User: What does the starting design look like, and how does it sit on its target?

Target, a nucleotidyltransferase domain-containing protein from the Terrabacteria group: MGVKERYAHLPPLPDDIRERLSRLGEVLRRHPVRLAYLFGSASRNLSGSADIDIAVLPGRGFSFRALYADLSLALGTDRLDLVDLRVAPPHLQAEIIATGRCILIQSEGESKCRAKYSL

Starting binder: PLSPEAKRELKESRKVAKLLMRRLNYLMERLEGIIESEEFSREKAEEVVQKIKITLQNIGNNLREAREILRQ

Structure prediction before any mutation:
Amino acid sequence: MGVKERYAHLPPLPDDIRERLSRLGEVLRRHPVRLAYLFGSASRNLSGSADIDIAVLPGRGFSFRALYADLSLALGTDRLDLVDLRVAPPHLQAEIIATGRCILIQSEGESKCRAKYSL
Amino acid sequence: PLSPEAKRELKESRKVAKLLMRRLNYLMERLEGIIESEEFSREKAEEVVQKIKITLQNIGNNLREAREILRQ
């Protein structure tokens, strides 16, 4: 089961994933994100093999790369889906709104200022 | 030549690309496992396909941002 098995498996979620998720708002507030939802299996029942599905509505100055990197680092996992609601298919948008948990609402101005001066 | 800032941003883009490619490979293997299962589940297969689509979109977003850096 050597190299092939390693490629087929991602490490499980960290043991402290619930604590990391509870602080996710702090990570998101550093970015120009107007809304964020936690959806999918992590919003219903969290296990070590679950994925973390996050959807965002970006504001001006949004960088997908910057947010993805920050989320991956903060969550300690590559089991991450990051959905941009502006371009998500309608069925996925409906699922997120109907079944997801809103974890952030913030003004575009605050996020823009923080992202601009973050070094 | 590229600015030091552009080089740094492209290095970060490359790191994110590696994470996304690893996730894509994982999802492809997961889908293969579902297809070959003695108890095939169409619902599980469709879920994994949706995750693959999201991951490919994430890869595309990362590449677009890299192209924008190169235009600066």

Advisor: This 72-residue minibinder lays two helices against the target. The first runs along target Arg65 and Tyr68 toward the loop bearing Leu10, while the second meets target Phe64, Val83 and Leu92. Both bring basic side chains to a cluster of target aspartates. All structures and binding changes here are computed, not measured.

User: Is predicted binding diminished in the E9R, R23M, Y26A variant?

Advisor: Yes, diminished, and no reliable pose emerges. In the reference, here the starting design, binder Arg23 forms salt bridges with target Asp51 and Asp81, Tyr26 hydrogen-bonds to target Arg79, and Glu9 grazes target Arg65. Methionine lacks the charge, alanine lacks the hydroxyl, and the new arginine could repel Arg65. Any of these may contribute.

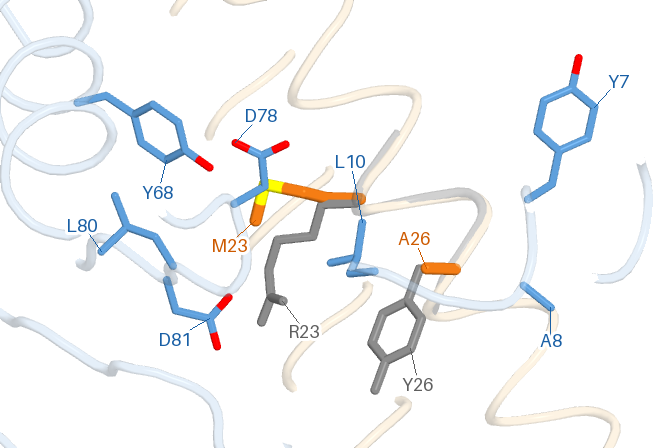
R23M and Y26A overlaid on the reference pose near target Leu10 and Asp81, with old side chains gray, new ones orange and target residues blue. Only one of the repeated predictions is pictured each time, with dashes for its possible hydrogen bonds; some don't hold up in repeat predictions, and the text doesn't count them.

User: Classify E29R as affinity-enhancing, affinity-reducing or neutral.

Advisor: Affinity-reducing, by prediction. Binder Glu29 rests against target Ala8, and with arginine the binder's placement becomes uncertain. That modest contact does not explain the loss.

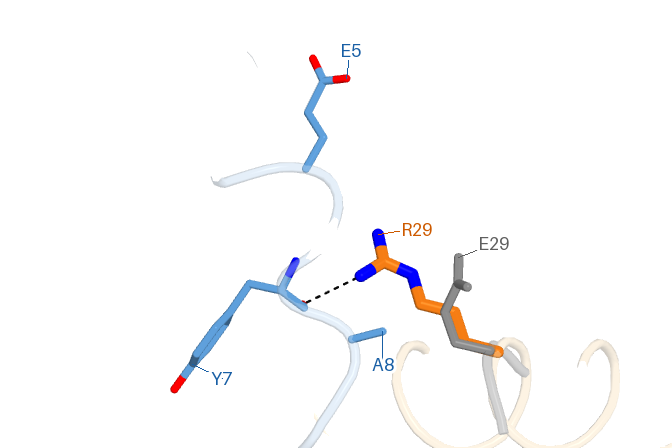
E29R near target Glu5, Tyr7 and Ala8.

User: Do R22A, Y26K and E65R hurt binding?

Advisor: Yes, they are predicted to hurt, leaving no dependable pose. Binder Arg22 pairs with target Asp78, and Tyr26 lies against target Leu10. Binder Glu65 hydrogen-bonds to target Ser63 and the backbone of Phe64 and Arg65. Carboxylates suit the exposed backbone NH groups at a helix's start, so arginine is probably a poor substitute, though the edits are not separated.

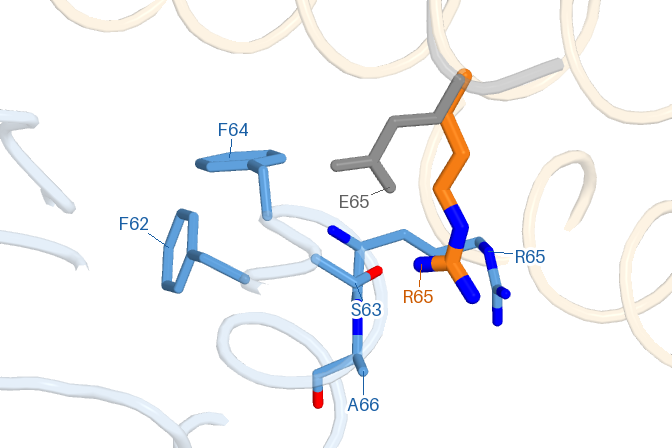
E65R overlaid on the reference pose beside target Ser63, Phe64 and Arg65.

User: Is binding diminished with K51N and N61V?

Advisor: Yes, it is expected to weaken, and the pose is unresolved. Binder Lys51 bridges target Asp51, Asp53 and Asp81, while Asn61 touches target Phe64. Short, neutral asparagine cannot balance that acidic cluster, which may account for the loss. Valine's own effect is unknown.

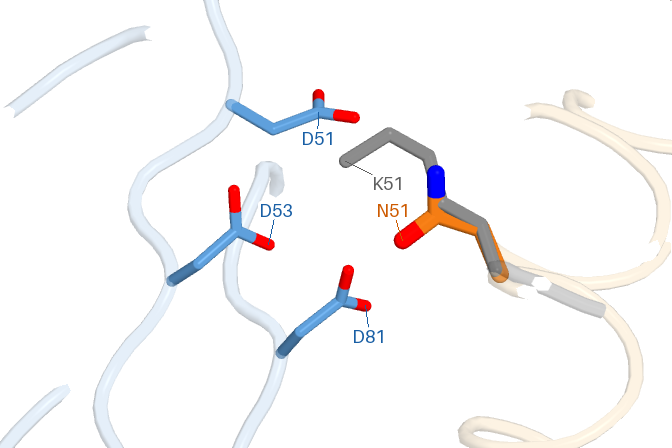
K51N overlaid on the reference pose, facing target Asp51, Asp53 and Asp81.

User: How would you classify E9N, E12D and R23S together?

Advisor: As affinity-reducing in the model, with no trustworthy pose. Binder Glu9 and Glu12 lie by target Arg65, and both replacements are shorter. Serine at binder position 23 has neither arginine's reach nor its charge for target Asp51 and Asp81. Losing Arg23 is again a suspect, but only one among several.

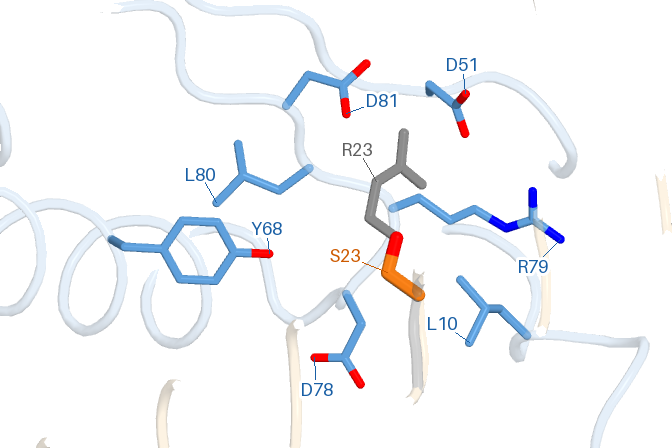
R23S overlaid on the reference pose near target Asp51, Leu80 and Asp81.

User: Do E12I and I54A hurt binding?

Advisor: Yes, computed binding suffers and the docking becomes uncertain. Binder Ile54 nestles against target Asp81, Val83 and Leu92, where alanine would probably leave a gap. Isoleucine at binder position 12 also removes a negative charge beside target Arg65.

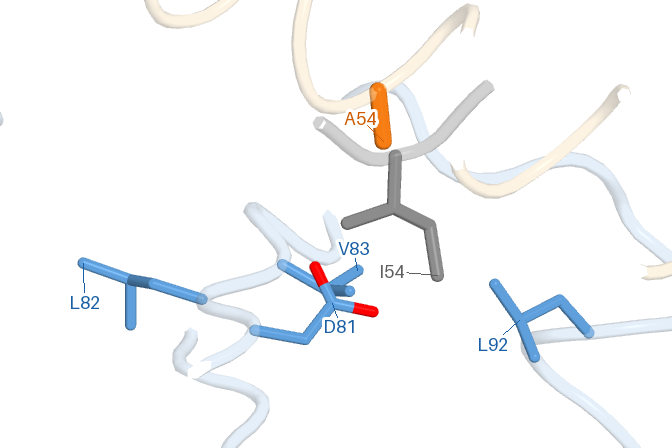
I54A beside target Asp81, Val83 and Leu92.

User: Is binding diminished in the N58F variant?

Advisor: Yes, predicted binding drops, with no settled pose. Binder Asn58 sits against target Phe64. An aromatic partner might seem suitable, but this lone edit suggests the spot lacks room for a ring or prefers a polar amide.

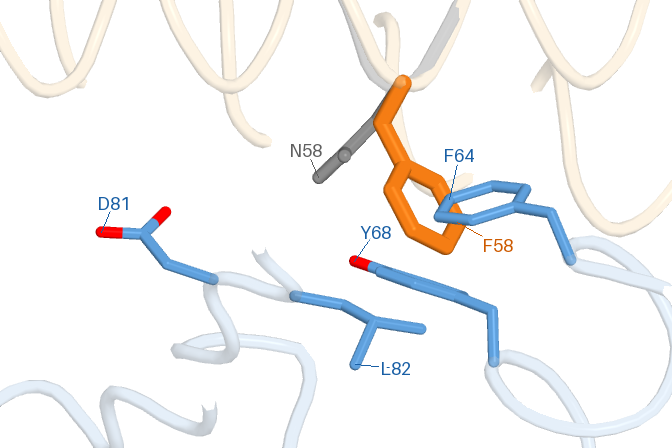
N58F overlaid on the reference pose near target Phe64, Tyr68 and Leu82.

User: Classify the Y26L, K51Q, Q57Y variant.

Advisor: It is predicted to be affinity-reducing, and its placement is unclear. Leucine cannot make binder Tyr26's hydrogen bond to target Arg79, and glutamine cannot make Lys51's salt bridges to the target aspartates. Tyrosine adds bulk where binder Gln57 only brushes target Val87. Their shares cannot be told apart.

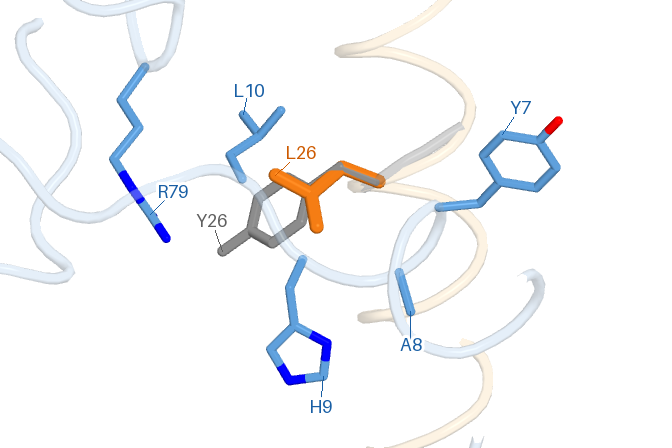
Y26L overlaid on the reference pose near target Leu10 and Arg79.

User: Do Q50R and N61I hurt binding?

Advisor: No, they are predicted to help greatly, and this variant becomes the reference. Binder position 50 skims target Leu92 before and after, and position 61 still meets target Phe64. Isoleucine plausibly offers that ring a better nonpolar surface than asparagine does. The earlier valine came with the loss of binder Lys51, so it does not contradict this, but neither edit is tested alone.

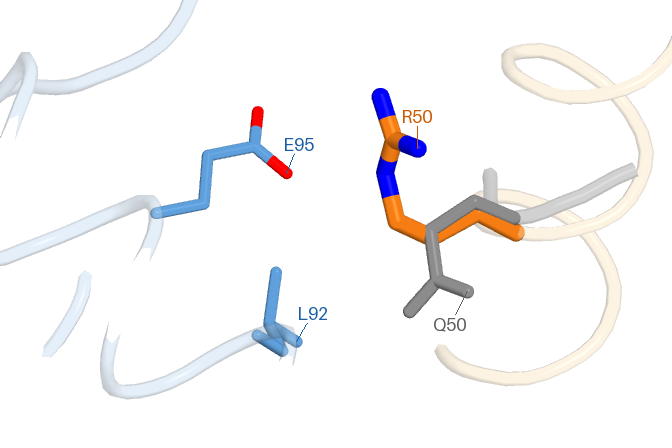
Q50R near target Leu92 and Glu95.

User: Is binding diminished with V16I, R23H and A66D?

Advisor: Yes, sharply in the prediction, and no reliable pose remains. Binder Val16 fits against target Arg65 and Tyr68, where isoleucine might crowd. Histidine, shorter and mostly neutral, is unlikely to keep binder Arg23's salt bridges or its hydrogen bond to the target Leu80 backbone. Binder Ala66 has no lasting contact to lose.

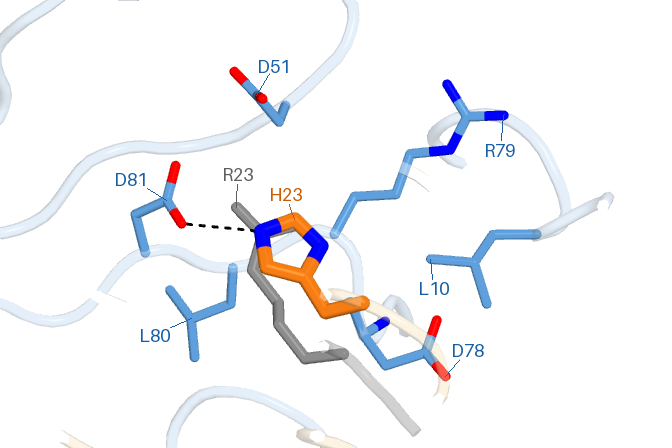
R23H near target Asp51, Leu80 and Asp81.

User: Classify the K51H, E65M variant.

Advisor: Strongly affinity-reducing, as modelled, with the pose in doubt. Histidine poorly replaces binder Lys51's charge among the target aspartates, and methionine cannot reproduce Glu65's hydrogen bonds around target Ser63. Either could be costly.

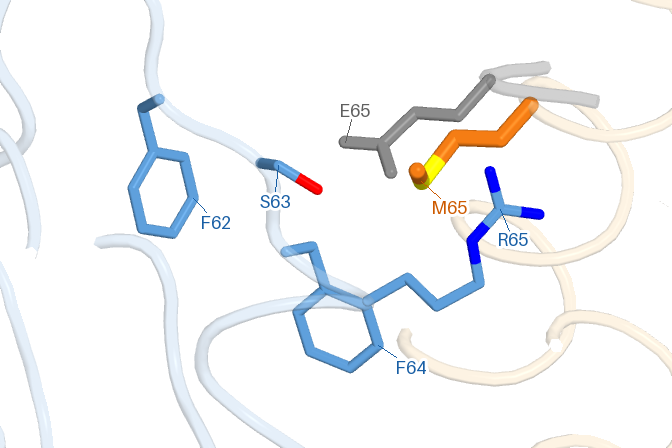
E65M beside target Ser63, Phe64 and Arg65.

User: Do L20Y and R50E hurt binding?

Advisor: Yes, the predicted loss is large. Binder Tyr20 keeps leucine's contact with target Tyr68, reaches Phe64 and hydrogen-bonds to the backbone of Leu80 and Leu82. However, binder Arg23 and Gln57 lose their backbone hydrogen bonds to target Leu80 and Val87, respectively, so the ring may displace its neighbors. Binder Glu50 only grazes target His91 and Leu92, though its reversed charge could also matter.

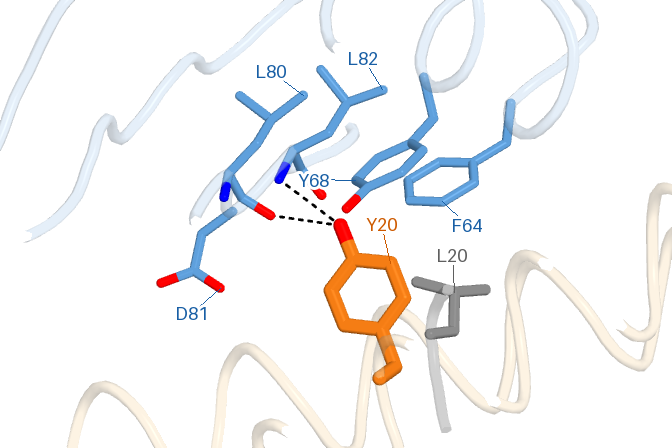
L20Y among target Phe64, Tyr68, Leu80 and Leu82.

User: Is binding diminished in the R30K variant?

Advisor: No, it is predicted to be enhanced, and the edit joins the reference. Binder Arg30 pairs with target Asp51, whereas Lys30 makes no persistent contact, and binder Tyr26 stops leaning on target Arg79. Elsewhere, binder Glu9 settles against target Arg65, while Glu12 gains a salt bridge to it and touches target Ala69. Releasing one end of the helix may let the other seat better.

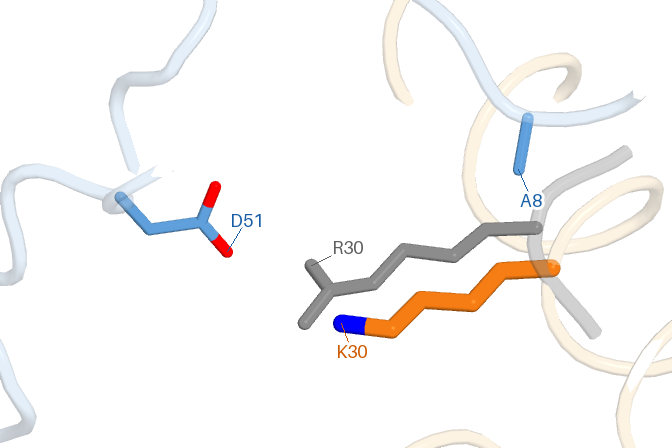
R30K near target Ala8 and Asp51.

User: Classify K15Y, K44Y and R50Q together.

Advisor: Affinity-enhancing in the prediction, so all three are carried forward. Binder positions 15 and 44 have no stable target contact as lysine or tyrosine, and position 50 stays peripheral, near target Leu92 and Glu95. Binder Glu65 gains a salt bridge with target Arg65, but the edited residues' contacts do not explain the improvement. The return to Gln50 hints that Ile61 drove the earlier gain.

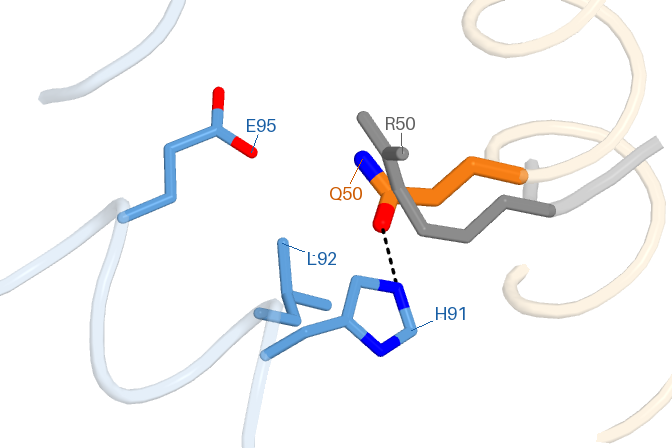
R50Q near target His91, Leu92 and Glu95.

User: Do E12A, L19M and I54R hurt binding?

Advisor: Yes, predicted binding falls steeply, without a credible pose. Alanine removes binder Glu12's salt bridge to target Arg65, and methionine alters Leu19's fit against target Tyr68. Arginine puts a long, charged chain where binder Ile54 meets target Val83 and Leu92, probably a poor match despite nearby Asp81.

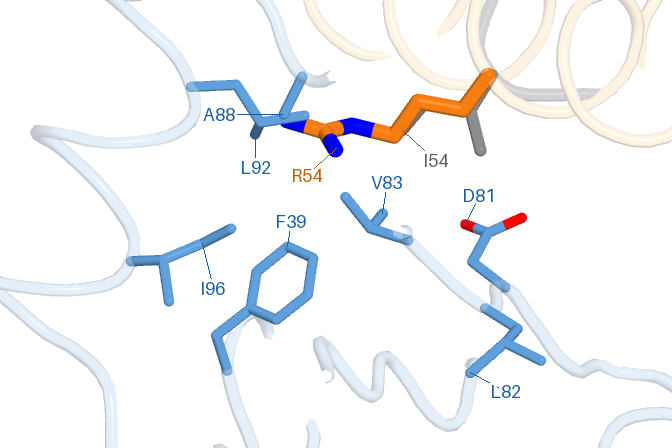
I54R overlaid on the reference pose near target Asp81, Val83 and Leu92.

User: Is binding diminished in the A6G variant?

Advisor: No, it is computed to be about the same, and the reference stays. Binder position 6 makes no regular target contact with either residue, so the lost methyl group apparently matters little.

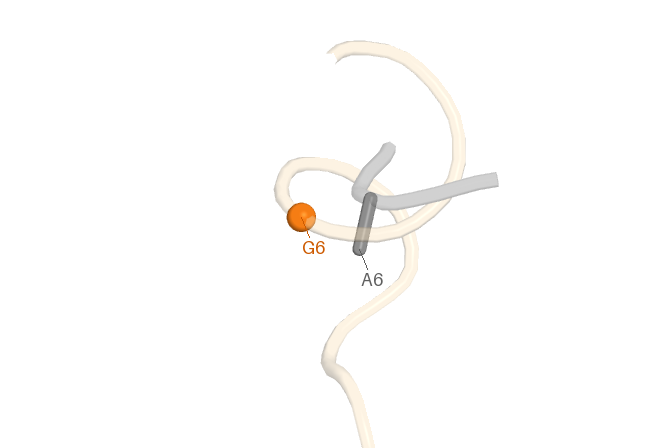
A6G, with no target residue close enough to draw.

User: Classify the Q50T variant.

Advisor: Neutral, by prediction, so it is not kept. Binder Gln50 skims target His91, Leu92 and Glu95, while threonine has no lasting contact. Binder Arg22 and Tyr26 gain contacts with target Leu10 and His9, respectively, but Lys51 loses its salt bridges to target Asp53 and Asp81. These shifts may offset each other.

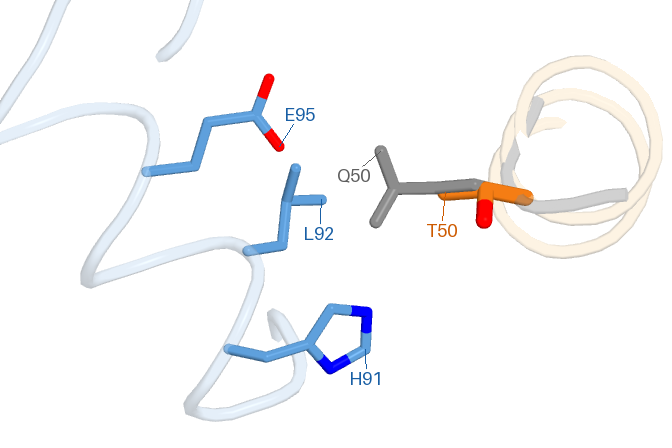
Q50T near target His91, Leu92 and Glu95.

User: Which design comes out best overall?

Advisor: The one carrying K15Y, R30K, K44Y and N61I. It is predicted to bind far better than the start, with a confidently modelled interface.

Final binder: PLSPEAKRELKESRYVAKLLMRRLNYLMEKLEGIIESEEFSREYAEEVVQKIKITLQNIGINLREAREILRQ

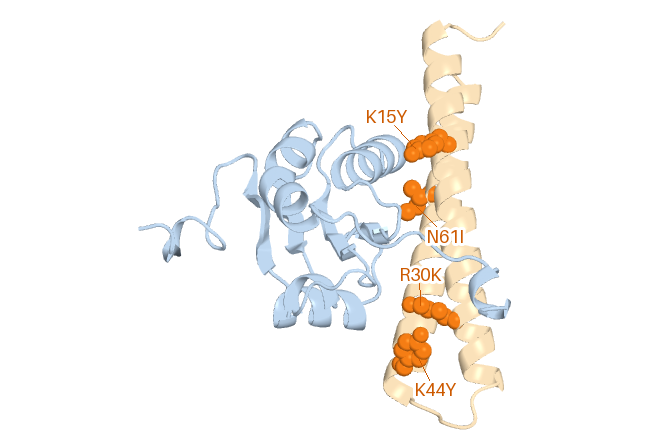
The final complex, with the target pale blue, the binder pale orange and side chains that differ from the start as orange spheres.

User: What does this target want from a binder?

Advisor: The predictions favor long, positive side chains at binder positions 23 and 51, facing the target's Asp51, Asp53 and Asp81 cluster, with Arg22 reaching target Asp78. They favor glutamates at binder positions 9, 12 and 65 around target Arg65, with Glu65 also hydrogen-bonding around target Ser63.

Aliphatic residues supply the nonpolar contact: binder Val16, Leu19 and Leu20 on target Tyr68, Ile54 on target Val83 and Leu92, and Ile61 on target Phe64. Binder Tyr26 covers target Leu10 and hydrogen-bonds to Arg79, while the amides of Gln57 and Asn58 bond to the target's backbone. Most of these positions change only alongside others, so their individual importance is inferred.

Single edits argue for avoiding phenylalanine at binder position 58 and arginine at 29, and for lysine over arginine at 30. Combined edits caution against neutralizing positions 23, 51 or 65, shrinking or charging 54, and enlarging 20. Position 6 tolerates glycine and position 50 threonine. An extra contact does not by itself mean better predicted binding.